# Side-chain changes in a minibinder against a Salipiger Lrp/AsnC regulator

The starting design was a 66-residue minibinder, modelled with its first strand paired along a strand of an Lrp/AsnC family transcriptional regulator from Salipiger sp.

Target sequence: MLDDTDRRILRQFQADPEAASSVLAGRAGVTPSTLARRLAAMRASGVLRGVRGVIHWPSLGYEVEVSLRVTLDKTAPRAFDDFIGAARQVPEVIEIQTFLGSLDVRLAVVARDLAHYQVLYREKLLELPHISDIAALMHVAMVKSDETVPL

Starting binder sequence: SNYPDPFIDVYIFRYKKGGKIYFRLILKYHNKKGKLLEILDKIFPEKDLDKMWDTIFEFIREAKES

This is the structural model for those sequences.
Amino acid sequence: MLDDTDRRILRQFQADPEAASSVLAGRAGVTPSTLARRLAAMRASGVLRGVRGVIHWPSLGYEVEVSLRVTLDKTAPRAFDDFIGAARQVPEVIEIQTFLGSLDVRLAVVARDLAHYQVLYREKLLELPHISDIAALMHVAMVKSDETVPL
Amino acid sequence: SNYPDPFIDVYIFRYKKGGKIYFRLILKYHNKKGKLLEILDKIFPEKDLDKMWDTIFEFIREAKES
């Protein structure tokens, strides 16, 4: 069970995970050695699972994002495992979600543009194993302009 | 409800009917306020998948030109 010291540390860590250990310790009202021990214990217990980067994919040139809902063939005994394993090998699949009480899997897929997604859809997504049905939704913003030319 | 630009929602459904695979394409063009201005709803047999993609690209091109 977390005590008050652990909760102070977690509040400060969550607010600024990139802060130096001495800064974080000061804000939490502990010594740096206490901070290190308490964080290590929280990692070992699974209370603190990790820190994740959140990526703005359009800044890397990925301008198309697609939500897919895939319904798997219920008669295939390894359908779920085979599908998930194959989907994980597709670099453009950035998220895989499962739903309780269903054999539906949701994929988040990114592509550079619609032409790239067309190729990806035909050559990789449709080839995933044990698909019964696919529903895909993409939102295409009609951004007016590359009218501004860098001079 | 406030969108910075007009947009198109593209829905593609792949399903089987009578042992054959079909694609249903739904295209919904919306203005800046999210009002639906134009819709296309068309079914393609599997062999016409390339025609489905041509339809998508043409719809988007025409929307940009309007």

Backbone hydrogen bonds joined binder Pro6, Ile8, Val10, Ile12 and Arg14 to target Met142, Val140, Met138, Ala136 and Ile134, respectively. Alongside, the binder's first helix laid Trp53 and Phe57 against the target helix bearing Leu114, Gln118 and Tyr121, while binder Asp50 formed a salt bridge with target Arg122.

All structures and binding effects described here were predicted, not measured. Each candidate was made from, and compared with, the baseline, meaning the best design up to that point.

## F13Y

The F13Y candidate matched the baseline in silico and was not retained. On the binder's first strand, tyrosine packed against target Ala135 as phenylalanine had, its hydroxyl adding no evident interaction.

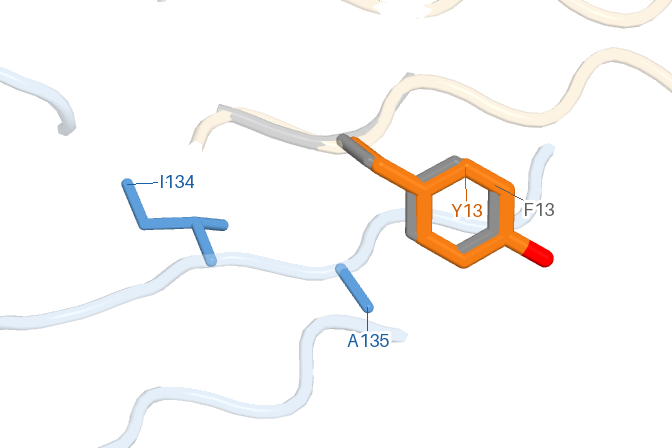
F13Y beside target Ile134 and Ala135, with the old side chain gray, the new one orange and target residues blue. Each close-up shows one of several predicted models, with close polar atoms joined by dashes; only those that persist from model to model count as bonds in the text.

## V10L/F23K

Together, V10L and F23K underperformed severely in silico, leaving no reliable binding pose. Val10 had lain against target Met138, and Phe23, on the second strand, against target Tyr121 and Leu126. Either a bulkier residue in the pairing strand or a charge on a hydrophobic patch could have been responsible.

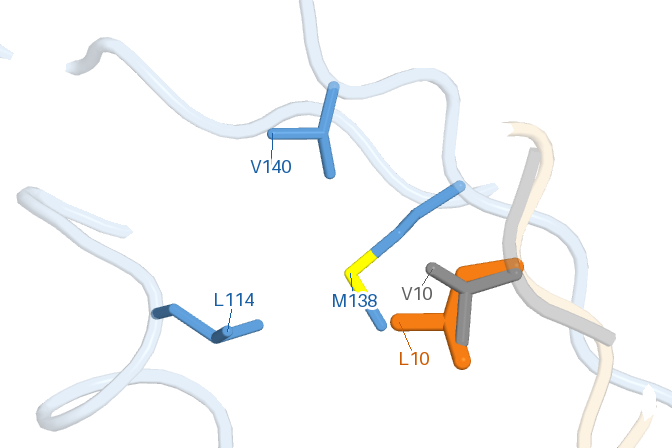
V10L, superposed on the earlier pose, with target Leu114, Met138 and Val140.

## L49V/W53D

The helix mutations L49V/W53D also underperformed by a wide margin, and the complex could not be modelled with confidence. Leu49 had only grazed target Arg122 and Leu126, whereas Trp53 had packed against target Leu114, Tyr117, Gln118 and Tyr121. Aspartate seemed ill suited to that largely nonpolar surface, although its effect was not isolated.

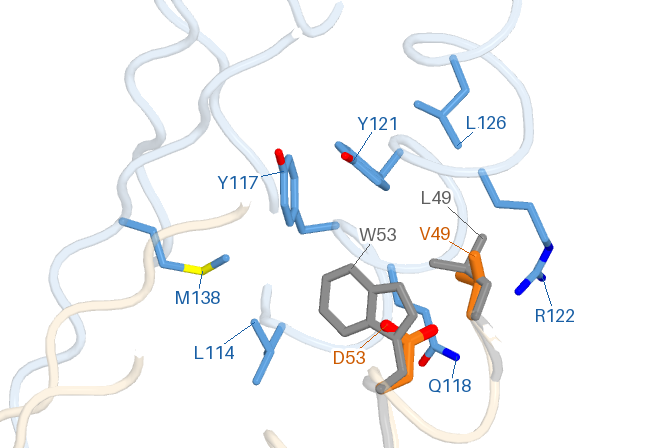
L49V/W53D, overlaid on the earlier pose, near target Leu114, Tyr117, Tyr121 and Arg122.

## W53N

Alone, W53N greatly underperformed the baseline in silico, again without a dependable pose. Since asparagine is neutral, no added charge was needed to disrupt the predicted interface. Losing the aromatic surface against the target helix was probably enough.

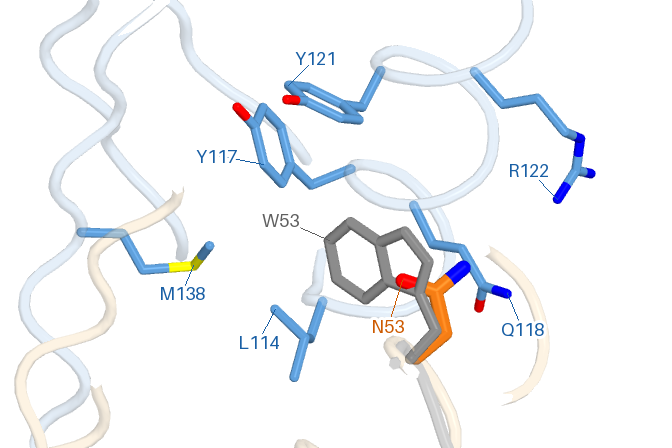
W53N, placed on the earlier pose, among target Leu114, Tyr117, Gln118 and Tyr121.

## F57Q

F57Q underperformed in silico. One helical turn beyond Trp53, phenylalanine had covered target Leu114, Ala115 and Gln118, but glutamine reached only Leu114. Binder Phe23 also lost contact with target Leu126. Glutamine apparently gave up packing without supplying a hydrogen bond in return.

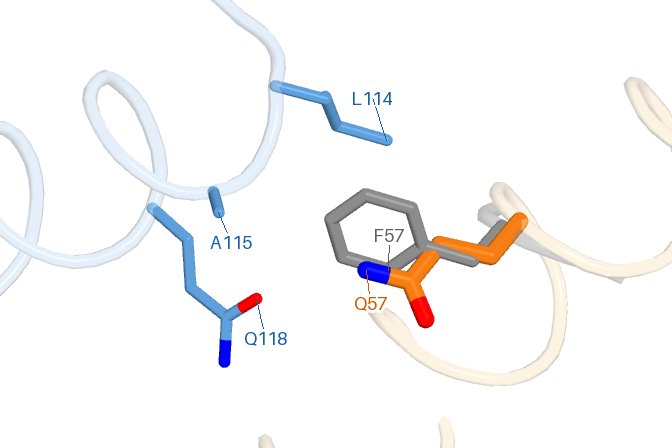
F57Q facing target Leu114, Ala115 and Gln118.

## Y15F/F57L

The Y15F/F57L candidate likewise underperformed. Tyr15, on the first strand, had brushed target Asp133, while phenylalanine there made no persistent contact. Leu57, like glutamine, touched only target Leu114, suggesting that hydrophobicity alone could not replace the ring, though Y15F may have contributed. The starting design remained the baseline.

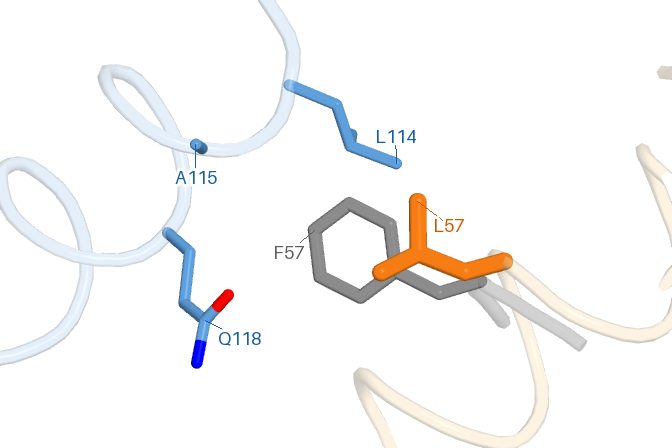
F57L with target Leu114, Ala115 and Gln118.

## Y11W

With Y11W, performance in silico was essentially unchanged, and the mutation was left out. Both rings packed on Leu137 of the target strand, and the larger indole found no further partner.

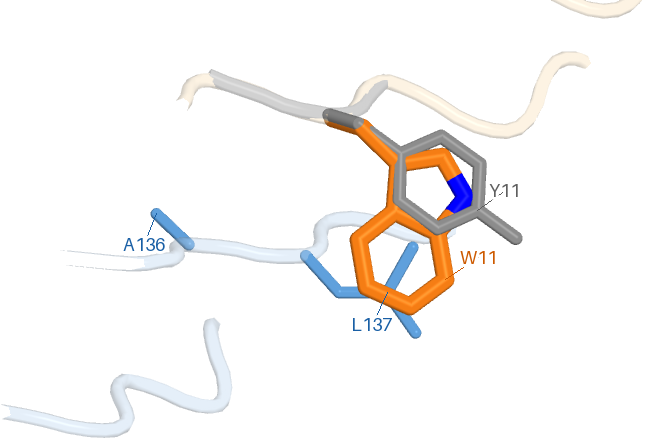
Y11W next to target Ala136 and Leu137.

## W53F

W53F outperformed the baseline in silico and was carried forward. Phenylalanine kept tryptophan's contacts with target Leu114, Tyr117, Gln118 and Tyr121. In addition, binder Arg14 now packed on target Leu126, binder Leu49 met target Tyr121, and binder Asp50 hydrogen-bonded to target Gln118. The smaller ring may have let neighbouring residues settle closer while preserving the nonpolar surface that asparagine and aspartate lacked.

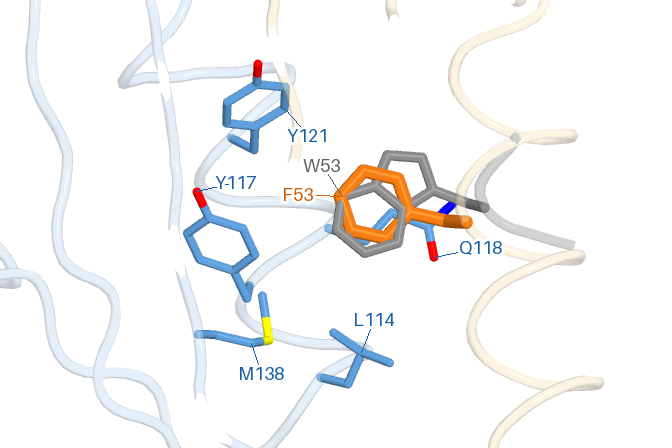
W53F amid target Leu114, Tyr117, Gln118, Tyr121 and Met138.

## P6D/F57R

Adding P6D/F57R gave a candidate that outperformed the W53F design in silico and became the baseline. In the loop before the first strand, Asp6 retained proline's packing and backbone hydrogen bond with target Met142. Arg57 exchanged packing on target Leu114 and Ala115 for a hydrogen bond to target Gln118. Its long side chain thus made a polar contact that glutamine and leucine had not, but the gain could not be assigned to either mutation alone.

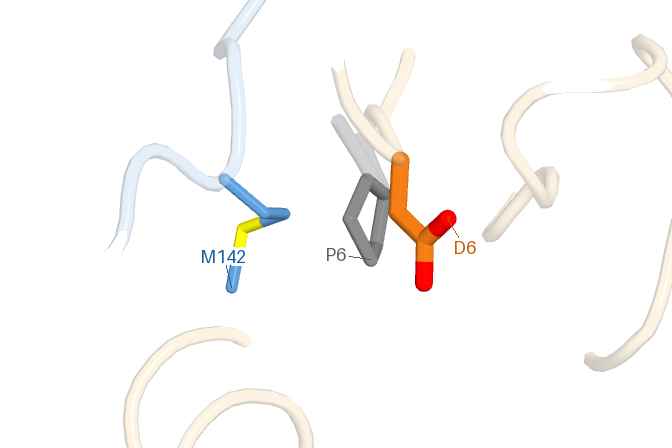
P6D beside target Met142.

## D5E

D5E performed on a par with the baseline and was not adopted. The longer acidic side chain kept this loop position against target Met142 and Val143. Binder Phe23 regained contact with target Leu126, without apparent benefit.

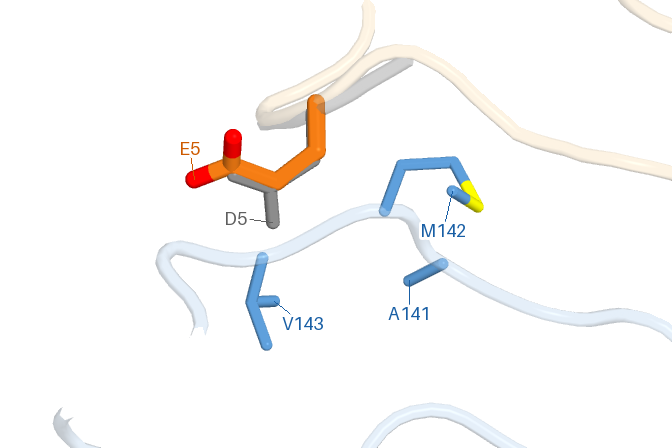
D5E near target Ala141, Met142 and Val143.

## F7L

In silico, F7L underperformed. Leucine still touched target His139, but binder Asp9, farther along the strand, lost its packing on target Leu137. New contacts from binder Phe23 to target Leu126 and binder Leu49 to target Arg122 did not compensate. A flat ring may suit the histidine better than a branched aliphatic group.

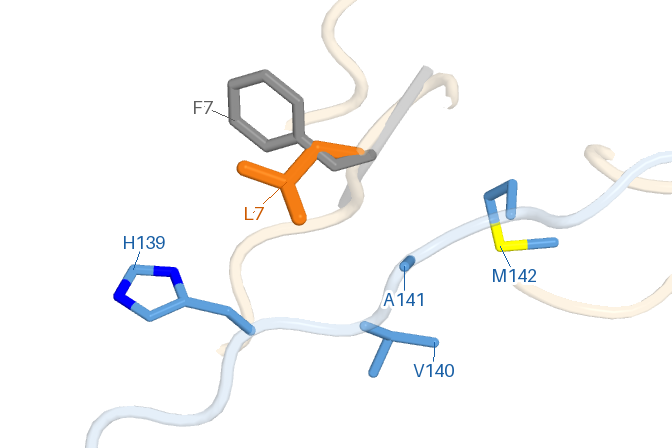
F7L alongside target His139, Val140, Ala141 and Met142.

## I60H

The helix mutation I60H also underperformed the baseline. Isoleucine had packed on target Val140 and Met142, whereas histidine kept only Met142. Although binder Ile12 and Phe23 picked up contacts with target Tyr121 and Leu126, respectively, the polar imidazole was probably a poorer match for this hydrophobic patch.

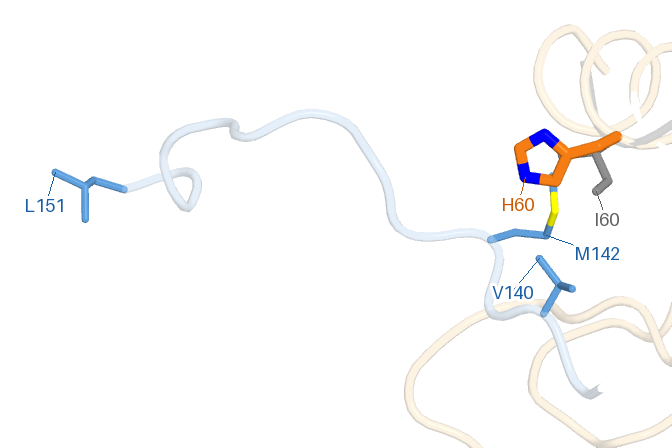
I60H with target Val140, Met142 and Leu151.

## Y11F

Y11F made no appreciable difference in silico, so tyrosine stayed. Packing on target Leu137 persisted, and binder Phe23 again touched target Leu126. Taken with Y11W, this suggested that the site distinguished little among aromatic rings.

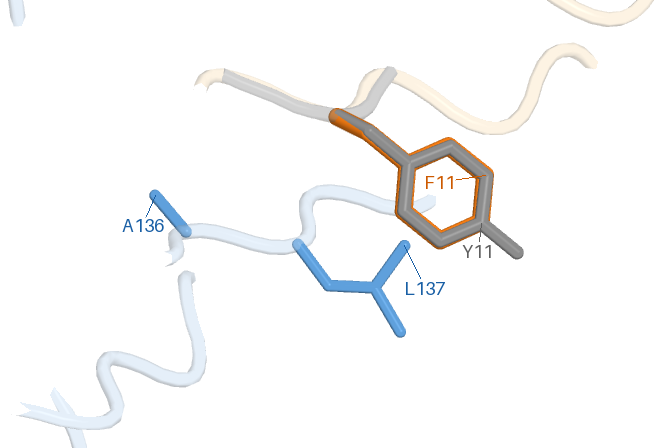
Y11F beside target Ala136 and Leu137.

## I12E

I12E outperformed the baseline by a large margin in silico and was retained. Isoleucine's role had been a backbone hydrogen bond to target Ala136. Glutamate preserved it while also packing against, and hydrogen-bonding to, target Tyr121. A slender side chain ending in a carboxylate is well suited to accepting a bond from a tyrosine hydroxyl, and here it plausibly tied the binder strand to the target helix.

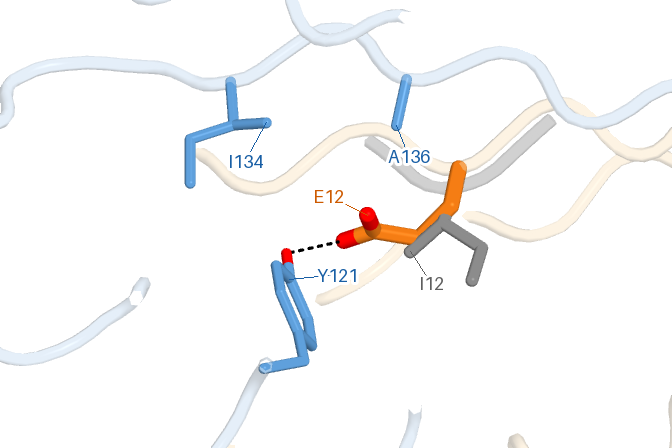
I12E with target Tyr121, Ile134 and Ala136.

## E12I/R57Y

The E12I/R57Y candidate underperformed the new baseline heavily. Restoring isoleucine removed this position's interactions with target Tyr121. Tyr57 kept the hydrogen bond to target Gln118 and packed on it and Leu114, while binder Asp5 and Ile60 lost contact with target Val143 and Val140, respectively. Given the effect of I12E alone, the reversion probably explained much of the decline, leaving the contribution of Tyr57 unresolved.

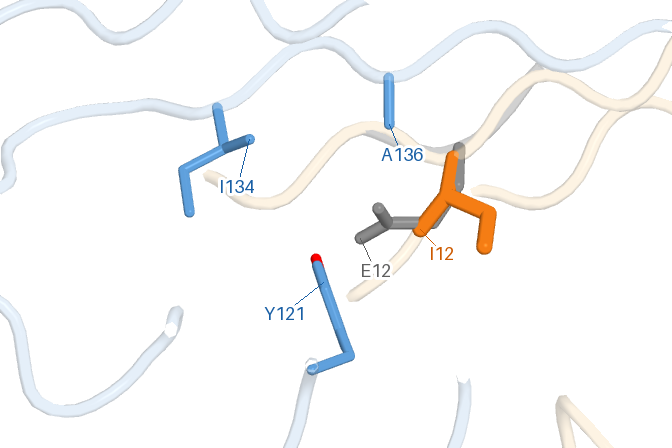
E12I near target Tyr121, Ile134 and Ala136.

## E12W

E12W markedly underperformed in silico. Tryptophan packed on target Val66, Tyr117, Tyr121 and Ala136 and kept hydrogen bonds to Tyr121 and the Ala136 backbone, although binder Arg14 lost target Leu126. These contacts did not readily explain so large a drop. Glutamate's charge or slimmer shape may have mattered more than simply having a bond to the tyrosine.

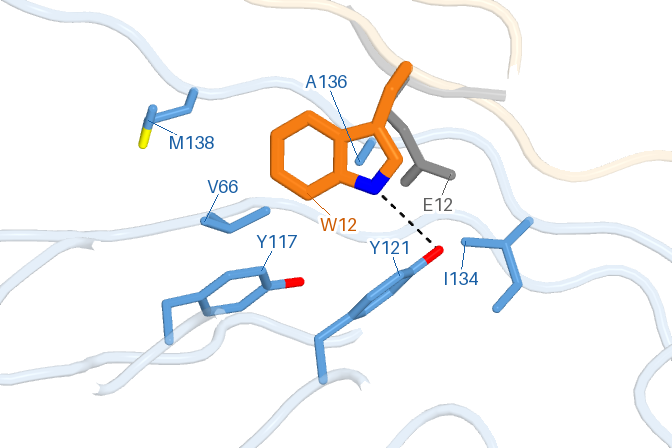
E12W among target Val66, Tyr117, Tyr121 and Ala136.

## F7Y/F53W

F7Y/F53W underperformed the baseline and was set aside. Tyr7 still packed on target His139, and Trp53 met the same target helix residues as phenylalanine, but binder Leu49 lost target Tyr121. This mirrored the earlier W53F result, consistent with a preference for the smaller ring, although F7Y was not tested separately.

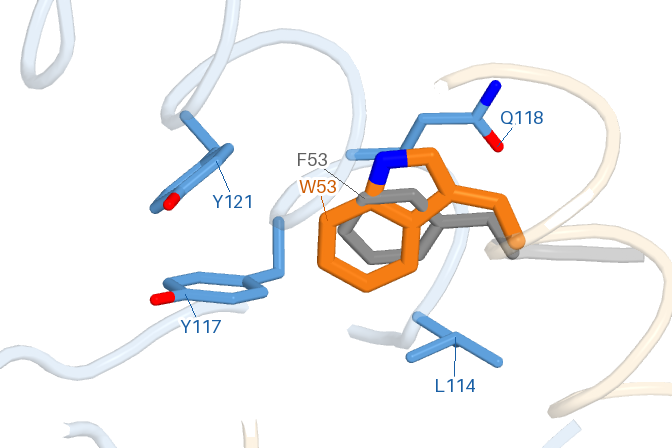
F53W against target Leu114, Tyr117, Gln118 and Tyr121.

## The final design and the target's preferences

The best design carried P6D/I12E/W53F/F57R. It far outperformed the starting design in silico, and its interface was predicted with confidence.

Final binder sequence: SNYPDDFIDVYEFRYKKGGKIYFRLILKYHNKKGKLLEILDKIFPEKDLDKMFDTIREFIREAKES

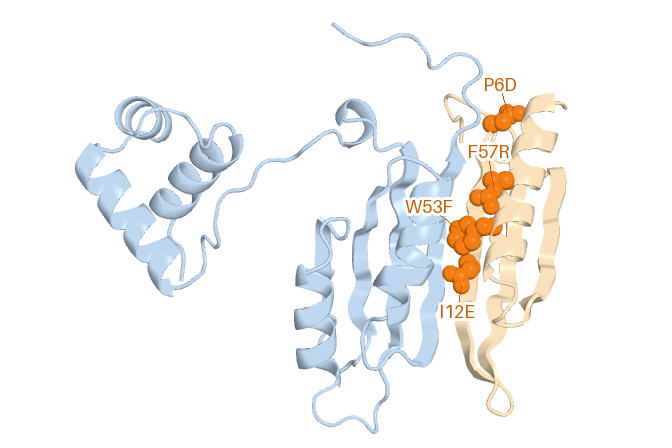
The final complex, with the target pale blue, the binder pale orange and side chains that differ from the start as orange spheres.

The predictions favored a binder that paired its backbone with the target from Ile134 to Met142 while covering the adjacent helix. The clearest side-chain preferences were glutamate at binder position 12, bonded to target Tyr121, and an aromatic ring at 53, with phenylalanine ahead of tryptophan. Phenylalanine was preferred to leucine at 7, against target His139, and isoleucine to histidine at 60, against target Val140 and Met142. Arg57, bonded to target Gln118, was favored in combination with Asp6. Binder Asp50 kept its salt bridge to target Arg122 but was never varied, and positions 5, 11 and 13 tolerated conservative changes.

The models argued against small polar residues at binder position 53, isoleucine or tryptophan at 12, glutamine at 57, and the combinations V10L/F23K and Y15F/F57L. Broader contact did not in itself improve predicted binding, which appeared to depend on matching each side chain's size and polarity to the surface it faced.